A glutamate set between a tyrosine and a phenylalanine, on a strand with a helix and a loop nearby, marks this site on the bacterial phosphoribosylformylglycinamidine synthase subunit PurS.

The target sequence: MTTQADGAKRWLAQVYVSLKPAVNDPQGLAVRDGLHMLGYDEVDGVRVGKYLTLTLSAPDQATAEARVAAMCEQLLANPVMERYEFQVSEADGEAQPRGEG

The starting antibody Fv, which is the first reference: VH: EVQLVQSGAEVKKPGSSVKVSCKASGYSFISRELHWVRQAPGQGLEWIGEINPASGEAKYNQKFKDRATLTVDKSTSTAYMELSSLRSEDTAVYYCARLPFFFPDPKSIVWGQGTLVTVSS VL: DIQMTQSPSSVSASVGDRVTITCKASQSINNYLAWYQQKPGKSPKLLIYKGPGLRSGVPSRFSDSGSGTDFTLTISSLQPEDFATYFCQQDYSDLITFGGGTKVEIK

Backbone model:
Amino acid sequence: MTTQADGAKRWLAQVYVSLKPAVNDPQGLAVRDGLHMLGYDEVDGVRVGKYLTLTLSAPDQATAEARVAAMCEQLLANPVMERYEFQVSEADGEAQPRGEG
Amino acid sequence: EVQLVQSGAEVKKPGSSVKVSCKASGYSFISRELHWVRQAPGQGLEWIGEINPASGEAKYNQKFKDRATLTVDKSTSTAYMELSSLRSEDTAVYYCARLPFFFPDPKSIVWGQGTLVTVSS
Amino acid sequence: DIQMTQSPSSVSASVGDRVTITCKASQSINNYLAWYQQKPGKSPKLLIYKGPGLRSGVPSRFSDSGSGTDFTLTISSLQPEDFATYFCQQDYSDLITFGGGTKVEIK
Repeated sequence: MTTQADGAKRWLAQVYVSLKPAVNDPQGLAVRDGLHMLGYDEVDGVRVGKYLTLTLSAPDQATAEARVAAMCEQLLANPVMERYEFQVSEADGEAQPRGEG
Repeated sequence: EVQLVQSGAEVKKPGSSVKVSCKASGYSFISRELHWVRQAPGQGLEWIGEINPASGEAKYNQKFKDRATLTVDKSTSTAYMELSSLRSEDTAVYYCARLPFFFPDPKSIVWGQGTLVTVSS
Repeated sequence: DIQMTQSPSSVSASVGDRVTITCKASQSINNYLAWYQQKPGKSPKLLIYKGPGLRSGVPSRFSDSGSGTDFTLTISSLQPEDFATYFCQQDYSDLITFGGGTKVEIK
């Protein structure tokens, strides 16, 4: 496996994935109902989403961002039902070889 | 920190086209959709469409789908709105904007300064 | 498409007055509604995002109420800086729509 390119850096991607507003959220409805049973009647609704943290290697921030966007489009979010947003920041430390196990 | 900076005002003749640019900074350009909205003088806001900068896919208000084209240039973090076959009623201020999202950060909801497009003979 | 009907189209008021603006959606939008303030020659500025998120650092005199289809923005005691045009916007649908706007003018 190719392990590391010269100049590769470590990046942290914080990815937020939510259901589109018009999509039913049975988990959110169940949580709201539970809150109402506990006496929190002021809660009008609950929406449940995903927060993913990724660490990855890339030579610069623009490359890391492009890779994370592709991951979101291909896997991390369902484009029919979900929306996503992410932030990419440089992580401390050097990039790790691929194939770590 | 998040900024959307638009191209300058334009004066156009009926039947021509205009292309307005919107340069984004202070965030990962391809991480969120960007919207285009216009406002005729003294009138309300009218949504033109949105573009996903990561995929390049656009969605349009049906009113504009045959005349509007939304594109992006990822390398310059710049979005473009082109409106063809201009008429006098297209005279408006055109805005690019980032609109509300699931985890709202008020600072991430940002409008460009607007671009006045005047269509006159 | 979801139509947003906003009323009144304008209101003349004095400093200290209570102002109420209404916005009605043609179908339920489950609180996916934003209120904007726009001053002359400026772009709109978010006041309140009612959706699942947090209230934007808005002065306490601004409040919103309602749910489903009927929404209200209230300014409890109008200040000089509040004379502006206000818009509602729904983001329940991928096809964004705005209310027609309400101009709040000095009497």

All structures here are computed predictions, and every outcome is calculated from their interfaces rather than measured. Antibody residues are marked heavy or light and numbered sequentially along each chain; unmarked residues are the target's.

Problem: What comes of heavy I30T + heavy F101Y + light Y92F, in loops H1, H3 and L3?

Solution: Predicted binding is about the same, so the reference stays. The smaller threonine only grazes helix residues E65 and A69, where isoleucine packs. Heavy Y101 keeps R83 but trades packing on Y84 and E85 for a hydrogen bond to the Y84 backbone. Light F92 still covers P21 and A22. Gains and losses may cancel.

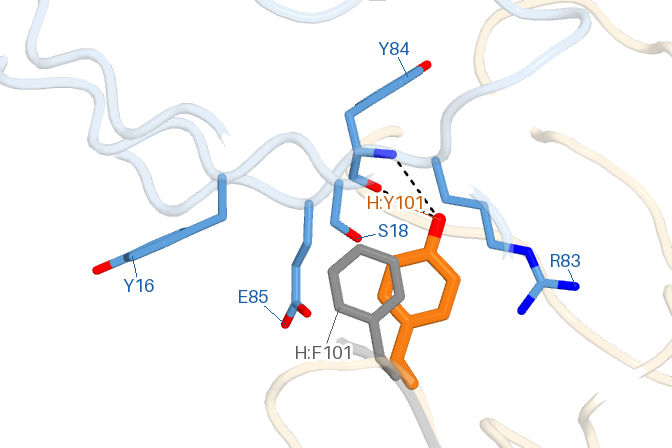
Heavy F101Y, with the old side chain gray, the new one orange, and target residues including R83, Y84 and E85 blue. Only one of the repeated predictions is pictured each time, with dashes for its possible hydrogen bonds; the text goes by what most predictions agree on, which may be fewer bonds.

Problem: How does heavy F101V + light Y92V fare?

Solution: It is a poorer predicted binder, with no reliable placement on the target. The original rings lie against R83, Y84 and E85 (heavy) and P21 and A22 (light). Valine may be too short to cover such surfaces.

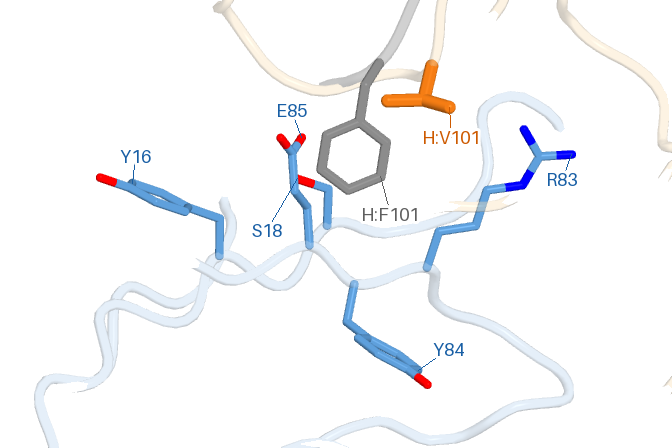
Heavy F101V beside Y16, R83, Y84 and E85.

Problem: What about heavy S31D + light D91N + light D94Y, in H1 and L3?

Solution: This variant is a far poorer predicted binder, and its pose is uncertain. In the reference, heavy S31 packs against F86 and hydrogen-bonds to its backbone, while the light aspartates merely brush P21 and K20. Putting a charge in the serine's place is a plausible cost, though not an isolated one.

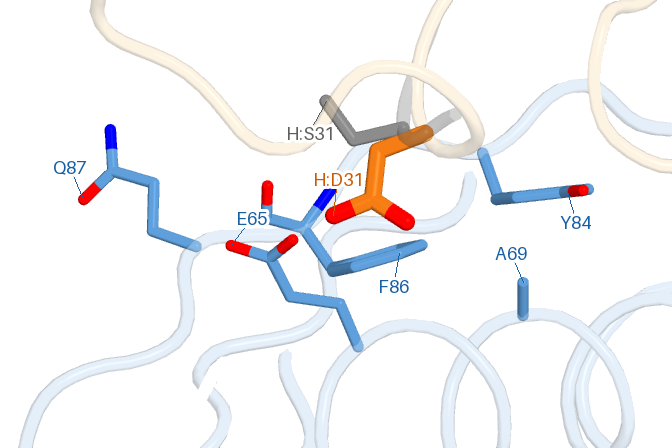
Heavy S31D, laid onto the earlier design's pose, near E65, Y84 and F86.

Problem: What does heavy S28K + light Y92V do?

Solution: It makes a far poorer predicted binder that cannot be confidently positioned. The replacements remove an H1 serine hydrogen-bonded to E65 and the ring covering P21 and A22. Lysine might seem to suit E65, but there is no dependable structure to show them pairing.

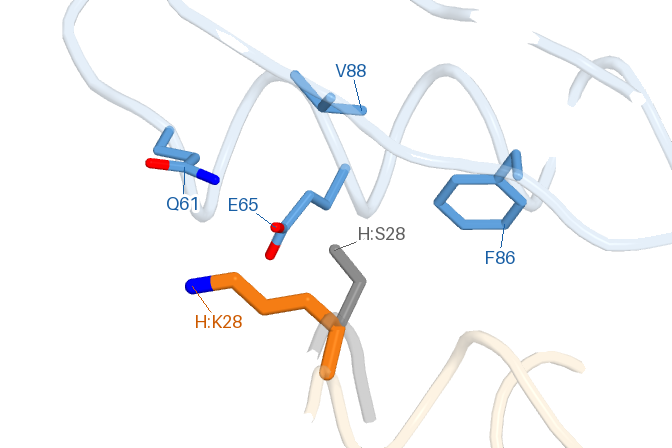
Heavy S28K with Q61, E65, F86 and V88.

Problem: How does heavy I30L + heavy F101W compare?

Solution: It is a better predicted binder and becomes the reference. Leucine shifts the helix contact from E65 and A69 to A66 and A69, a plausibly better nonpolar match. Tryptophan lays a broader ring on the same R83, Y84 and E85, and heavy A54 now meets E73. Either replacement could be responsible.

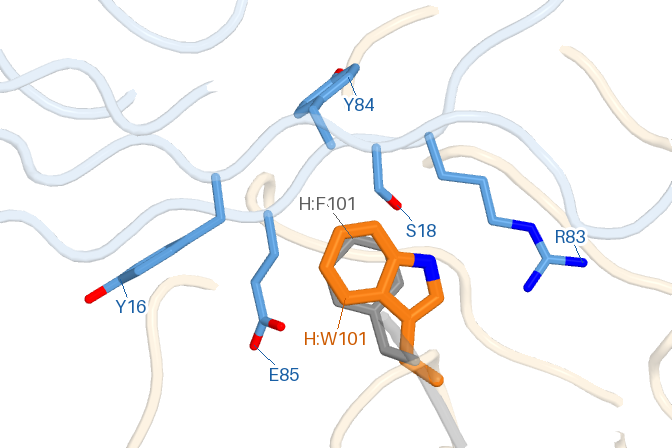
Heavy F101W beside Y16, R83, Y84 and E85.

Problem: What follows from heavy L30H + heavy S31N + heavy W101D?

Solution: A poorer predicted binder results. Histidine retains A66 and A69, and asparagine adds contact with E85 and a hydrogen bond to the F86 backbone. Aspartate forms a salt bridge with R83 but gives up Y84 and E85, and heavy R32 stops packing against E85. The new polar contacts apparently cannot make up for the lost coverage.

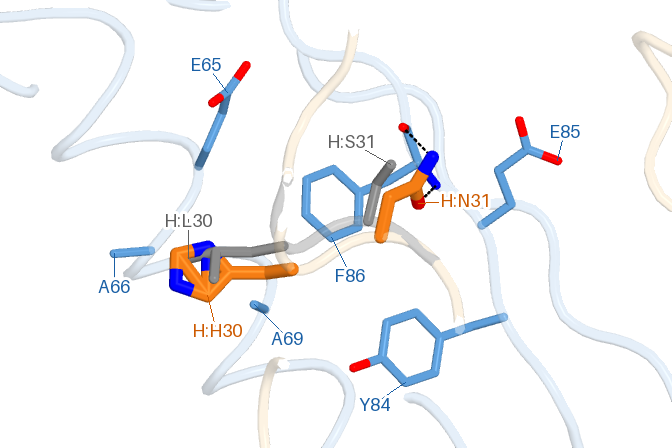
Heavy L30H + heavy S31N near A66, A69, E85 and F86.

Problem: Where does heavy L30I + light Y92L lead?

Solution: It leads to a far poorer predicted binder. Isoleucine moves back from A66 to E65, and heavy A54 loses E73. Light L92 still touches P21 and A22, so the contacts hardly explain the size of the drop; a flat ring may simply fit that loop better.

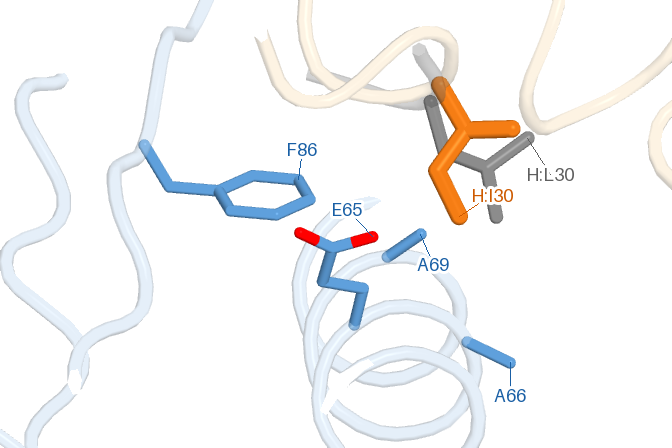
Heavy L30I with E65, A66, A69 and F86.

Problem: What is the effect of heavy S31D + heavy F103K?

Solution: The variant is a far poorer predicted binder. Aspartate keeps the serine's contact with F86 but brings negative charge close to E85, probably repelling it, and heavy R32 loses its packing there. In H3, lysine still lies against Y16, though without phenylalanine's aromatic face.

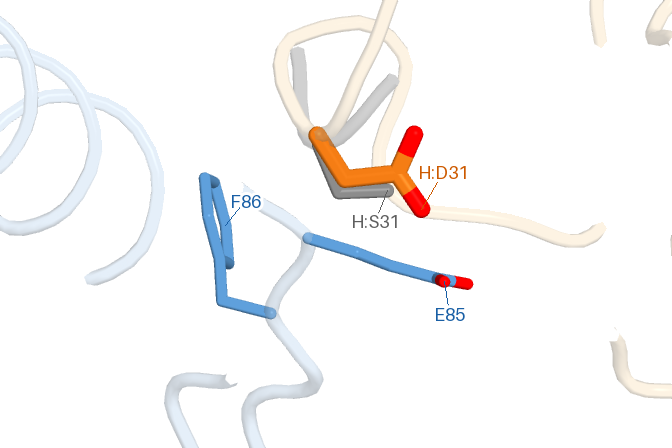
Heavy S31D next to E85 and F86.

Problem: How does heavy N52K + light Y32W, in H2 and L1, turn out?

Solution: This is a better predicted binder, and both replacements are carried forward. Lysine turns asparagine's hydrogen bond with E73 into a salt bridge, and heavy S55 settles against the same glutamate. Tryptophan takes over tyrosine's contact with P21. Charge pairing, a wider ring on the proline, or both may help.

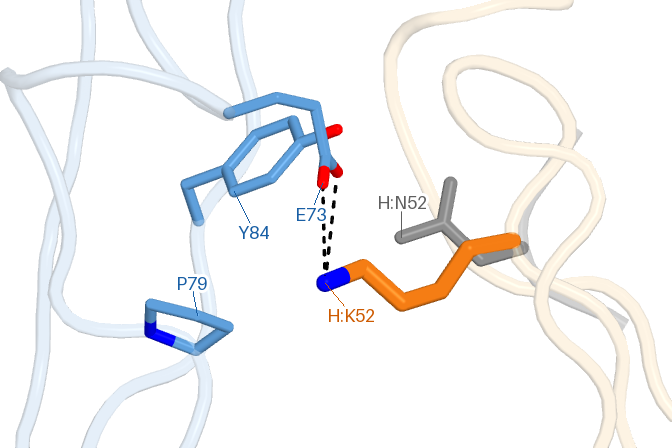
Heavy N52K with E73, P79 and Y84.

Problem: What happens with heavy S31V + light Y92F?

Solution: The pair gives a far poorer predicted binder, which the contacts do not explain. Valine still meets F86, while phenylalanine keeps P21 and A22 and adds a hydrogen bond between its backbone and that of A22. Each replacement removes a hydroxyl, but light Y92F appears earlier in a neutral variant, which tentatively points to the branched valine.

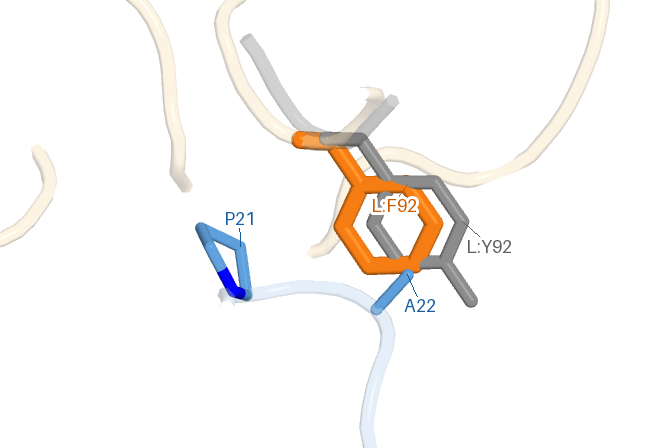
Light Y92F beside P21 and A22.

Problem: What does heavy W101F + heavy P106D, both in H3, bring?

Solution: It is about as good a predicted binder, and the reference holds. Phenylalanine keeps R83, Y84 and E85 but lacks the Y16 contact and E85 hydrogen bond that tryptophan makes in this reference. Light D94 loses a salt bridge with R83, and heavy position 106 has no lasting contact either way. The retained aromatic packing may be what matters most.

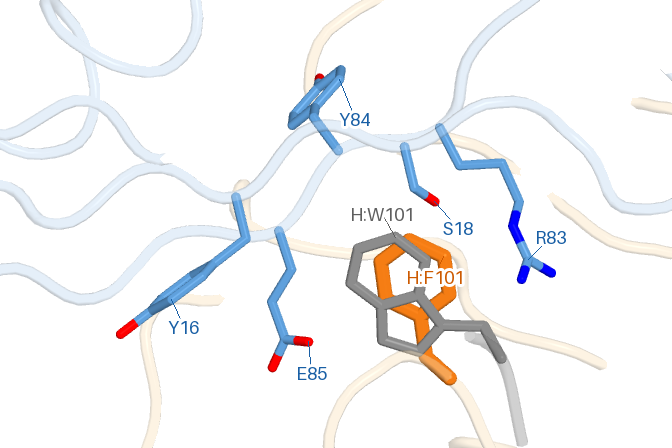
Heavy W101F near Y16, R83, Y84 and E85.

Problem: And heavy W101Y + heavy S108R, also in H3?

Solution: Predicted binding is essentially level, and neither replacement is kept. Tyrosine rests on R83 and E85, giving up Y16, Y84 and the hydrogen bond to E85. Arginine forms a salt bridge with E85 where serine has no stable contact, while heavy S55 leaves E73. The new charge pair may offset the lost packing.

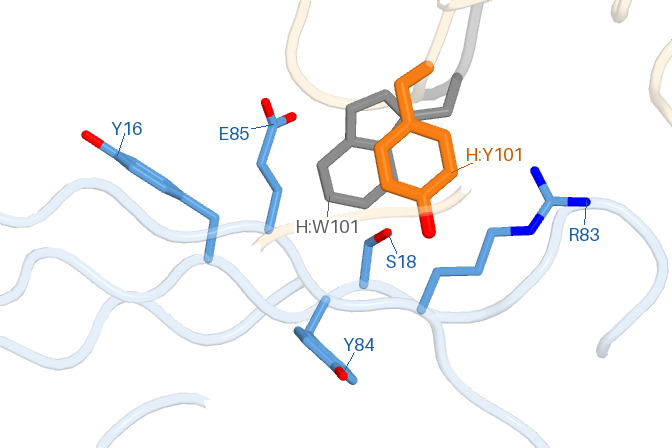
Heavy W101Y near Y16, R83, Y84 and E85.

Problem: How does heavy S31W + heavy A54H perform?

Solution: It is a far poorer predicted binder. Tryptophan reaches beyond F86 to E65, A66 and A69, hydrogen-bonding to E65, but the pose shifts and heavy S28 and heavy L30 lose their packing on that helix. Histidine, in H2, drops alanine's contact with E73. The added bulk seems to displace existing contacts.

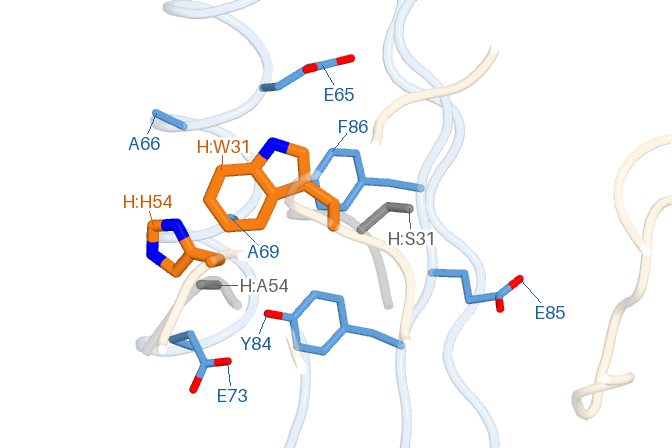
Heavy S31W + heavy A54H with E65, A66, A69, E73 and F86.

Problem: What results from heavy K52R + heavy S108R + heavy I109D?

Solution: The variant is a comparable predicted binder, leaving the reference in place. Heavy R52 preserves the salt bridge with E73, and heavy positions 108 and 109 make no persistent contact before or after. Heavy F103 gains S18, while heavy R98 loses its salt bridge with E85.

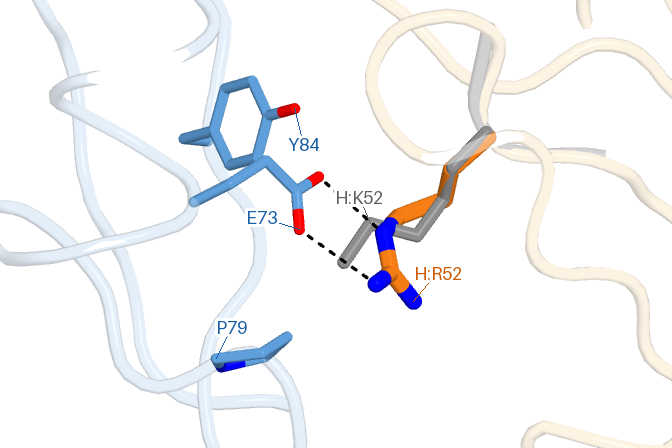
Heavy K52R with E73, P79 and Y84.

Problem: What results from heavy S28A + heavy K52R + heavy S108R?

Solution: A better predicted binder emerges and becomes the reference. Alanine stays against E65, without serine's hydrogen bond or F86 contact. Heavy R52 keeps the E73 salt bridge, though heavy S55 loses its contact there, and heavy R108 now packs and pairs with E85. Heavy E33 gains a salt bridge with R83, and light Y92 a backbone hydrogen bond with A22. The previous variant has the same arginines, so the difference lies with the alanine or the absence of heavy D109, whose charge might divert its neighbor from E85.

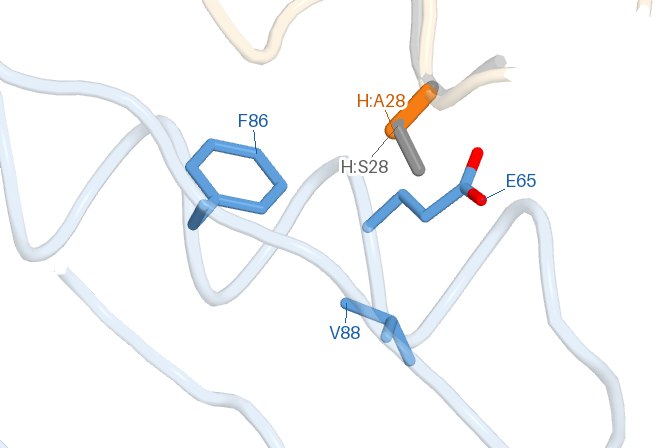
Heavy S28A near E65, F86 and V88.

Problem: How does heavy A28Y + heavy R108T + light N31R fare?

Solution: This combination is a far poorer predicted binder and is set aside. Tyrosine contacts E65 as alanine does, light position 31 in L1 remains without a stable contact, and heavy F103 gains V17. Short, uncharged threonine only skims E85. The lost salt bridge is a likely cost, though tyrosine's bulk may also matter.

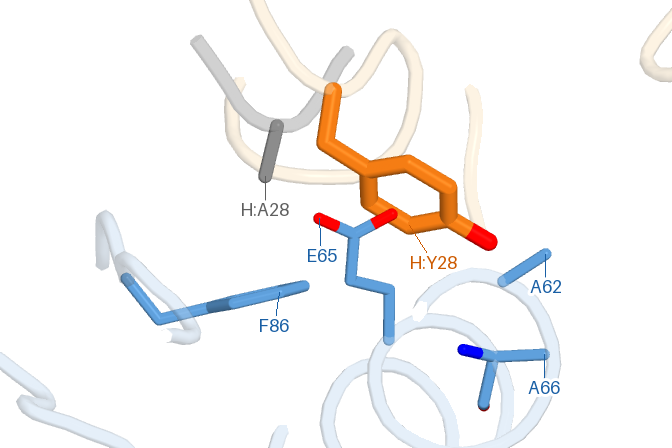
Heavy A28Y with A62, E65, A66 and F86.

The best design overall carries heavy S28A + heavy I30L + heavy N52R + heavy F101W + heavy S108R + light Y32W. It is a far better predicted binder than the start, with a confidently modelled interface.

Its sequence: VH: EVQLVQSGAEVKKPGSSVKVSCKASGYAFLSRELHWVRQAPGQGLEWIGEIRPASGEAKYNQKFKDRATLTVDKSTSTAYMELSSLRSEDTAVYYCARLPWFFPDPKRIVWGQGTLVTVSS VL: DIQMTQSPSSVSASVGDRVTITCKASQSINNWLAWYQQKPGKSPKLLIYKGPGLRSGVPSRFSDSGSGTDFTLTISSLQPEDFATYFCQQDYSDLITFGGGTKVEIK

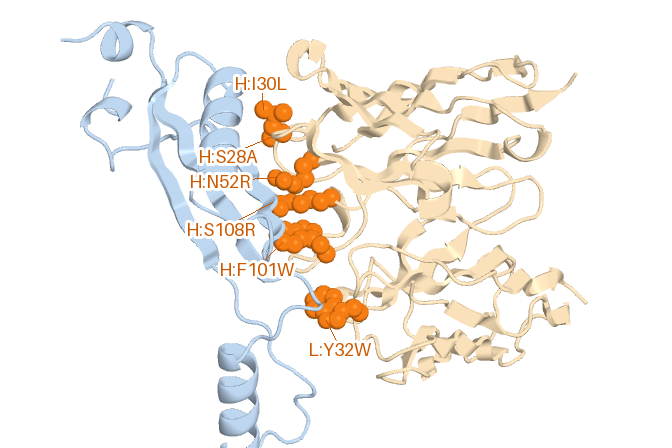
The whole final complex, with the target pale blue, the binder pale orange, and side chains that differ from the start as orange spheres.

The predictions favor long, positive side chains facing the target's glutamates: arginines at heavy 32, 98 and 108 around E85, and lysine or arginine at heavy 52 for E73. Heavy E33 and light D94 supply the opposite charge for R83 and K20.

They also favor aromatic cover. At heavy 101, over R83, Y84 and E85, variants with tryptophan, phenylalanine or tyrosine fare similarly, while those with valine or aspartate fall behind. Heavy F102 and heavy F103 cover S18 and Y16, and rings at light 32 and 92 lie against P21. Every variant with an aliphatic residue at light 92 is a poorer predicted binder.

Near the helix, modest size is preferred: alanine or serine at heavy 28, leucine at heavy 30, alanine at heavy 54, and serine at heavy 31 beside F86. The predictions argue against bulk at heavy 28 or 54 and against every replacement tried at heavy 31, whether acidic, amide, branched or aromatic. Because the replacements come in groups, these preferences for single positions remain inferences.